Editing a nanobody against a CHY-type domain-containing protein

Target, a CHY-type domain-containing protein: MTSPELPAGERPAADRPAAGRPSVTVFGATVDDQTRCVHYRGPLDVVAIRFYCCGEFYPCFRCHADAADHALSVWPRELFDAHALLCGVCRSTLSIAEYQSSDACPSCGTAFNPGCSLHYPLYFGD

Starting nanobody, numbered sequentially along its chain: QVQLVESGGGLVQVGGSLRLSCVVSGSLSDNSLMGWYRQAPGKRREMVADIFYNGNPNYAGSVKGRFTISRDNAKKTSYLQMNNVKPEDTGVYYCRLYDGGDYWGQGTQVTVSS

Predicted starting complex, target first:
């Protein structure tokens, strides 16, 4: 019989039994596991953005601005096939091109807030 | 001139593992993004994983939890560790570098056999 073997500090984040799929860390003032934050709490506010300046996911530009110690930069158009969006419902990532072409997650079909298109210039270059 | 050289592709059994490498010749800035993309016959090229210079990685949902991207900035190399491979992982895998310009390797074939 082997002892705990595993370093079980807090139950390891990847504790094998509970180590389901690895999750993406979303920074900022999140209020639930579907990436809603103190700034956007609507039922369709289930998208987090990976920022080009740091590679970190935040629920919105205000969460990033509150935490950032660096200048903002936006995704160049050449990289619109990179996965810079996270669906808060299914936790799959999607490309910028997919996000801009539809109001829904390509993996699970959940609806996204269609009003977010007004914020595209805060994240993506022209 | 920047060149990208992939290695490590080949035949792998379902459930098996394979490690791809990509070496960059030329300079590499601390703003660089290195990535791996793949293309199956008759399909569009799709993102698999990428990683910023600071080590922040990201994955397509279809590979998350099975593949791990890493980079060694001193060796100007990115690695894609492919575990628990599935038939759907078959395709040509391309290394990508974005570093003020957009650069692609020639591709390396990965074939998952049942």
């Amino acid at each position: 019989m082997t002892s705990p073997e595993l370093p079980a500090g807090e139950r390891p984040a990847a504790d094998r039994p509970a180590a389901g799929r690895p999750s993406v860390t979303v920074f900022g003032a999140t209020v639930d596991d579907q990436t809603r934050c103190v700034h956007y709490r609507g039922p369709l506010d289930v998208v987090a953005i990976r920022f080009y300046c740091c590679g970190e996911f935040y629920p919105c530009f205000r969460c990033h601005a509150d935490a950032a110690d660096h200048a903002l930069s936006v995704w160049p158009r050449e990289l619109f096939d990179a996965h810079a969006l996270l669906c808060g419902v299914c936790r799959s990532t999607l490309s910028i091109a997919e996000y801009q072409s539809s109001d829904a997650c390509p993996s699970c079909g959940t609806a996204f807030n269609p009003g977010c298109s007004l914020h595209y210039p805060l994240y993506f270059g022209d | 001139q920047v060149q990208l050289v992939e290695s490590g592709g080949g035949l792998v059994q379902v459930g098996g593992s394979l490690r791809l490498s990509c070496v960059v010749s030329g300079s590499l800035s601390d703003n660089s993004l290195m990535g791996w993309y793949r293309q199956a016959p008759g399909k569009r090229r799709e993102m698999v994983a990428d990683i910023f210079y600071n080590g922040n990685p990201n994955y397509a949902g279809s590979v998350k939890g099975r593949f791990t991207i890493s980079r060694d900035n001193a060796k100007k190399t990115s690695y894609l560790q492919m575990n628990n491979v599935k038939p759907e992982d078959t395709g040509v895998y391309y290394c990508r570098l974005y570093d003020g310009g957009d650069y692609w390797g020639q591709g390396t074939q990965v074939t998952v056999s049942s």

All structures here are computed, so every effect on binding is a prediction and not a measurement.

1. N58I+R96F gives a large predicted loss against the starting design, the current lead. In the lead, binder Asn58 in CDR2 rests against target Arg50 and Phe57 and hydrogen-bonds to the His83 backbone. Binder Arg96 in CDR3 forms a salt bridge with target Asp81 and a hydrogen bond to the Glu78 backbone. Neither hydrophobic replacement can make these polar bonds, but the mutant has no reliable docking arrangement, and the two effects cannot be separated.

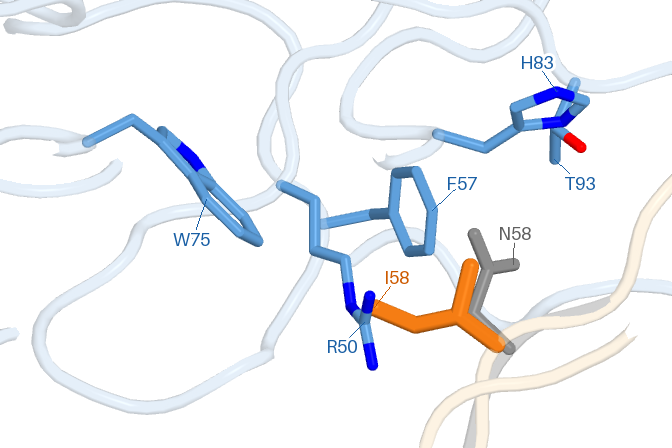
N58I overlaid on the earlier pose, with the old side chain gray, the new one orange, and target residues including Arg50, Phe57 and His83 blue. Here and below, any dashes link polar atoms that lie close in one sampled model; the text follows the consensus of the predictions, so the two can differ.

2. N58L+Y98R is expected to reduce affinity sharply. Leucine cannot make Asn58's hydrogen bond, while arginine replaces a CDR3 ring that lies against target Pro76, Glu78 and Leu79. A flexible, charged chain may suit this partly nonpolar patch poorly, although either edit could explain why the binder's placement becomes uncertain.

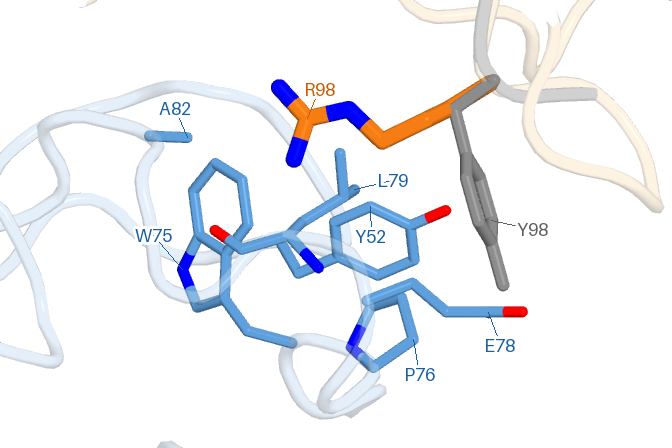
Y98R overlaid on the earlier pose, with target Pro76, Glu78 and Leu79.

3. P57T leaves predicted affinity essentially unchanged, and the current lead stays. Proline and threonine at this CDR2 position both only graze target Arg50. The backbone of binder Asn56 loses its hydrogen bond to that arginine, apparently at little cost.

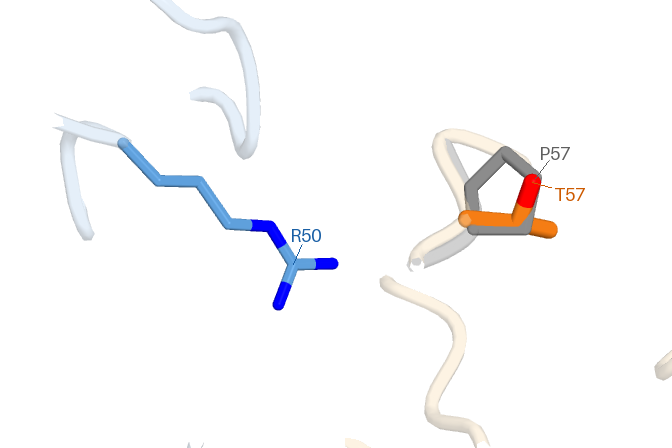
P57T beside target Arg50.

4. F52W brings a large predicted loss. Binder Phe52, in CDR2, nestles among target Arg50, Tyr52, Gly55 and Trp75. Tryptophan is also aromatic, yet the mutant finds no dependable fit, suggesting that this site is particular about ring size and shape.

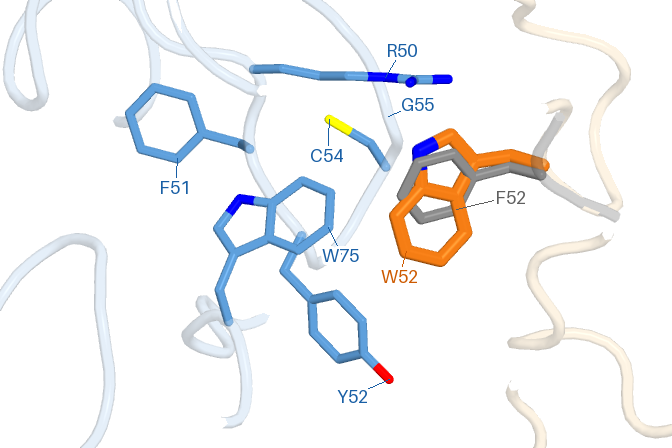
F52W with target Arg50, Tyr52, Gly55 and Trp75.

5. For R96K+D102N, both in CDR3, the predicted loss is large. Lys96 keeps the salt bridge to target Asp81 but drops the hydrogen bond to the Glu78 backbone. Binder Asn102 now bonds to that backbone, where aspartate only brushed the residue, and binder Asn56 loses its backbone bond to target Arg50. Arginine may hold both partners better than two separate side chains do, but these modest changes do not fully explain the result.

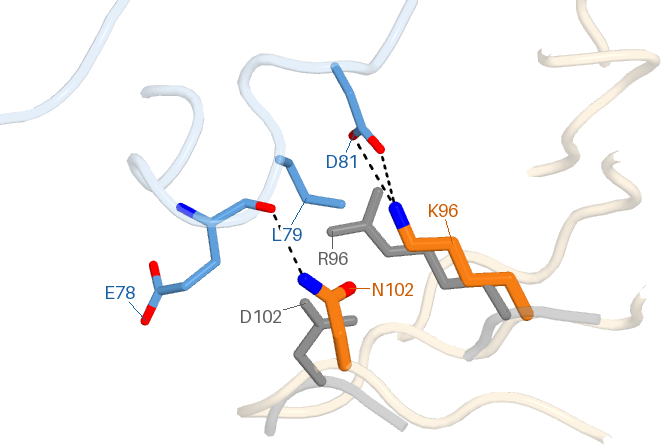
R96K+D102N with target Glu78, Leu79 and Asp81.

6. D50N is expected to reduce affinity greatly. Binder Asp50, in CDR2, forms a salt bridge with target Arg50. Asparagine keeps nearly the same shape without the charge, and the mutant cannot be placed with confidence. A side chain this short probably depends on charge to hold the arginine.

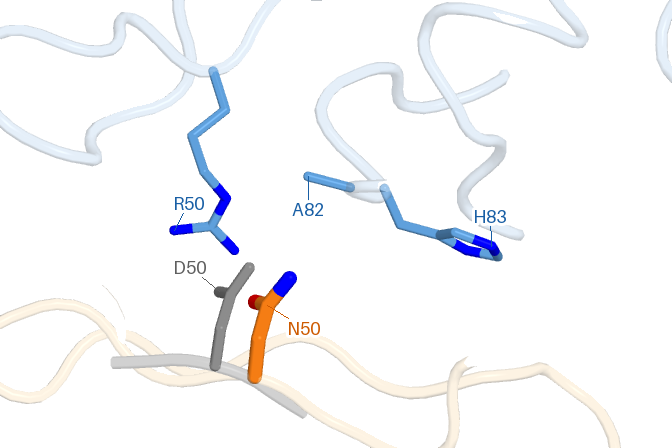
D50N with target Arg50, Ala82 and His83.

7. N56Q produces a predicted loss. Binder Asn56 hydrogen-bonds to target Glu56 and the Cys54 backbone, touches Gly55, and bonds to Arg50 through its own backbone. Glutamine merely leans on target Gly55 and Glu56, while binder Phe52 gains contact with target Cys54. The extra methylene probably carries the amide past its partners.

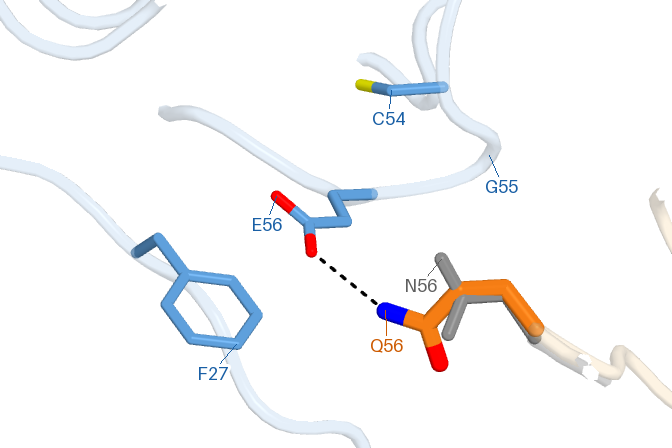
N56Q with target Cys54, Gly55 and Glu56.

8. With R96M comes a large predicted loss, and the model settles on no clear complex. Methionine is long and flexible, but it can replace neither the salt bridge to target Asp81 nor the hydrogen bond to the Glu78 backbone. This single edit suggests that arginine's charged, hydrogen-bonding tip is what matters here.

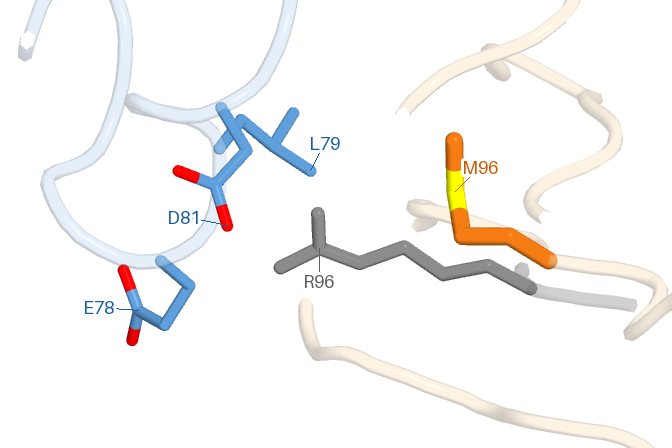
R96M with target Glu78, Leu79 and Asp81.

9. D50Y+N58W is expected to enhance affinity and becomes the current lead. Tyr50 trades the salt bridge for hydrogen bonds to target Arg50 and the His83 backbone, and its ring meets Trp75 and Ala82. Trp58 gives up asparagine's contacts, lies against target His83 and Thr93, and hydrogen-bonds to Thr93. Elsewhere, binder Met47 moves from target His83 to Asp81 and Ala82, and the backbone of binder Asn31 bonds to target Tyr52. Binder Leu33 loses target Trp75, and binder Asn56 loses its backbone bond to Arg50. Together, the rings seem to repay the lost charge by covering more surface while still hydrogen-bonding.

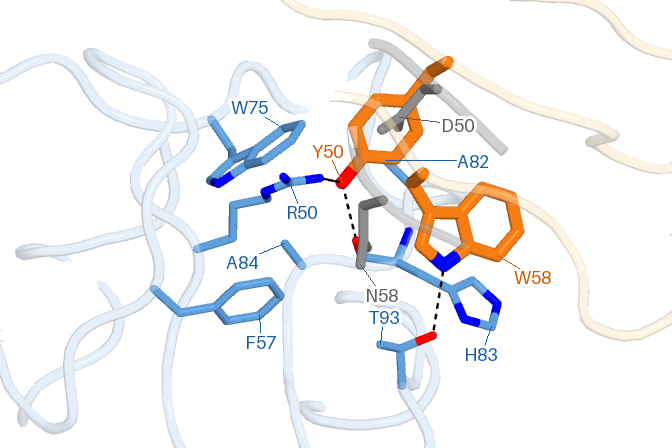
D50Y+N58W with target Arg50, Trp75, Ala82, His83 and Thr93.

10. W58N causes a large predicted loss against this lead. Restoring asparagine removes the indole that covers target His83 and Thr93, and no convincing binding mode remains. Asn58 serves alongside Asp50 in the starting design, so Tyr50 appears to need the larger neighbor.

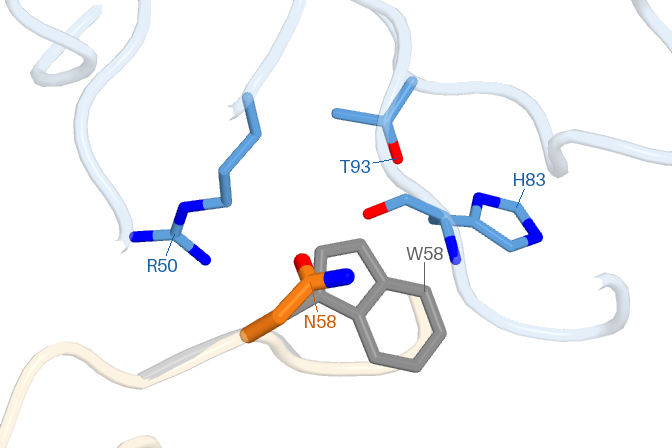
W58N overlaid on the earlier pose, with target Arg50, His83 and Thr93.

11. F52E is expected to reduce affinity severely. Glutamate could in principle pair with target Arg50, but the mutant's docking is uncertain. Losing the ring and placing a charge against target Tyr52, Gly55 and Trp75 probably outweighs any such attraction.

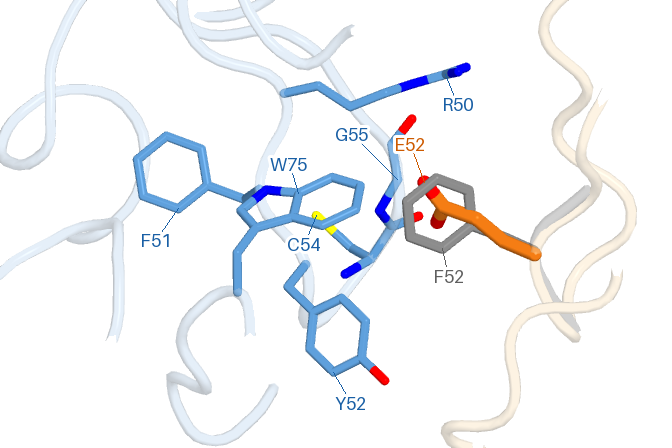
F52E overlaid on the earlier pose, with target Arg50, Tyr52, Gly55 and Trp75.

12. P57L yields a predicted gain and is carried forward into the current lead. Position 57 makes the same backbone hydrogen bond to target Arg50 before and after. The added contacts lie nearby: binder Tyr50 presses against target Arg50, and binder Asn56 against target Gly55. Leucine may let CDR2 settle more closely, although its own contacts do not explain the gain. Removing proline is unlikely to be the whole reason, since threonine makes no difference in the starting design.

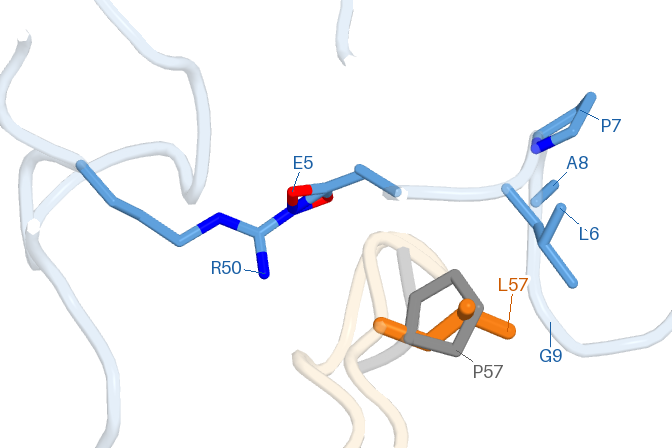
P57L, with the old binder overlaid on the new pose, near target Arg50 and residues Glu5 to Gly9.

13. W58N, now made alongside Leu57, again gives a large predicted loss. The binder has no well-defined placement without the ring and its hydrogen bond to target Thr93. Leu57 evidently cannot compensate for the missing tryptophan.

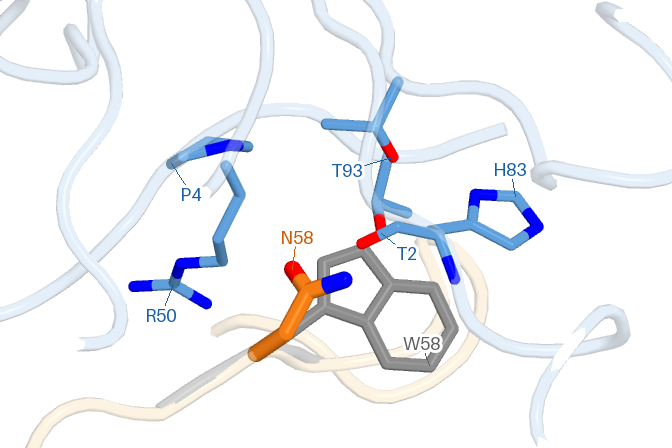
W58N overlaid on the earlier pose, with target Arg50, His83 and Thr93.

14. F52V is expected to reduce affinity markedly, and the modeled complex is unreliable. Valine is hydrophobic but probably too short to span target Arg50, Tyr52, Gly55 and Trp75. Taken with tryptophan and glutamate, it points to a need for phenylalanine's particular shape.

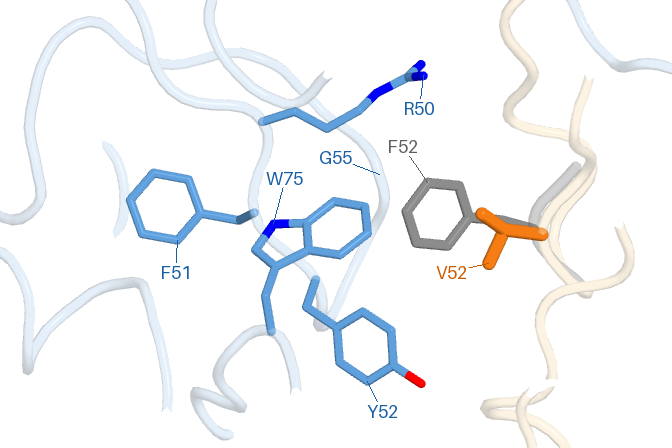
F52V overlaid on the earlier pose, with target Arg50, Tyr52, Gly55 and Trp75.

15. L57T+W58M results in a large predicted loss. Thr57 keeps the backbone bond to target Arg50, but Met58 lies against Arg50, Trp75 and Ala82 instead of His83 and Thr93. The binder shifts: its Tyr50 reaches target Leu79 and its Phe52 reaches Cys54, while its Leu33 loses Leu79 and its Met47 loses Asp81 and Ala82. Losing tryptophan is a plausible cause, though removing Leu57 may contribute.

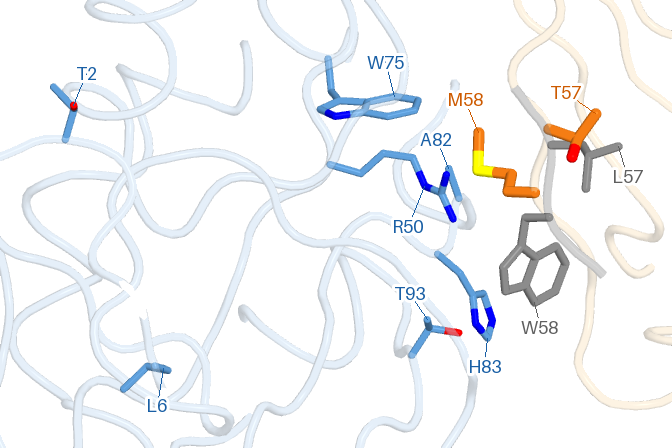
L57T+W58M with target Arg50, Trp75, Ala82, His83 and Thr93.

16. Y50H+G55L carries a large predicted loss and leaves the binding arrangement unresolved. Histidine may be too short to reproduce tyrosine's hydrogen bonds to target Arg50 and the His83 backbone. Binder Gly55 makes no lasting target contact, but leucine there could strain the CDR2 turn. Either edit may be responsible.

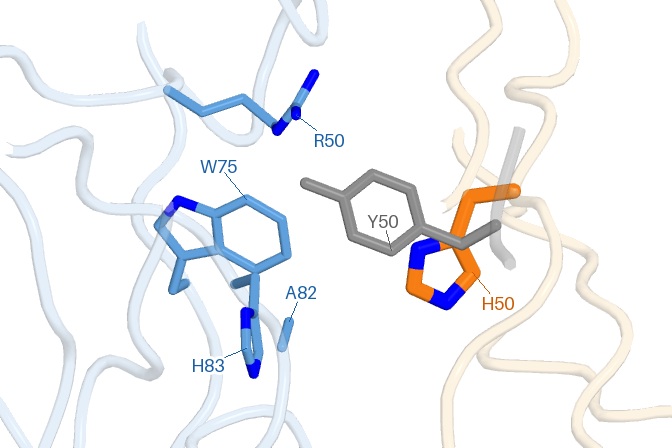
Y50H with target Arg50, Trp75, Ala82 and His83.

The best design overall is mutant 12, which carries D50Y+P57L+N58W. It has a confidently modeled interface and a large predicted gain over the start.

Final nanobody: QVQLVESGGGLVQVGGSLRLSCVVSGSLSDNSLMGWYRQAPGKRREMVAYIFYNGNLWYAGSVKGRFTISRDNAKKTSYLQMNNVKPEDTGVYYCRLYDGGDYWGQGTQVTVSS

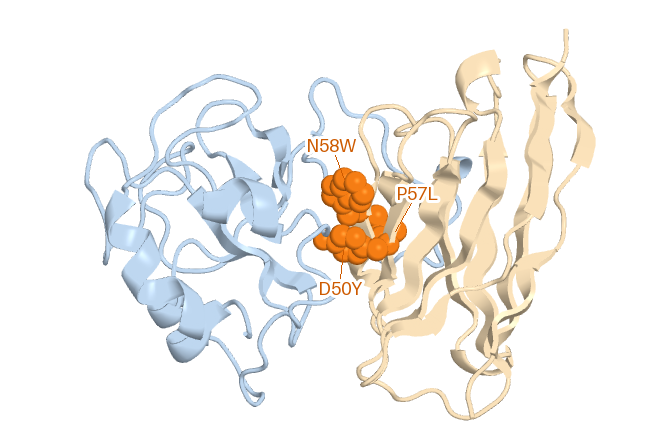
The final complex, with the target pale blue, the binder pale orange, and side chains that differ from the start as orange spheres.

For this target, the predictions favor a binder whose CDR2 gathers around target Arg50 with aromatic side chains of well-matched size. Binder Tyr50 bridges target Arg50 and His83, paired with Trp58 against His83 and Thr93. Binder Phe52 fits among target Arg50, Tyr52, Gly55 and Trp75. Position 56 prefers asparagine's short amide for bonding to the target's Cys54 to Glu56 stretch, and position 57 favors leucine, perhaps indirectly.

In CDR3, the predictions favor Arg96, which holds both target Asp81 and the Glu78 backbone. Binder Tyr98 covers target Pro76, Glu78 and Leu79, and framework Tyr37 and Met47 add support around Asp81, although none of these three is tested alone.

The predictions argue against a larger, smaller or charged residue at binder position 52, a longer amide at 56, an uncharged side chain at 96, and a small neutral amide at 50 in place of the salt bridge. Once Tyr50 is present, they favor keeping Trp58 beside it.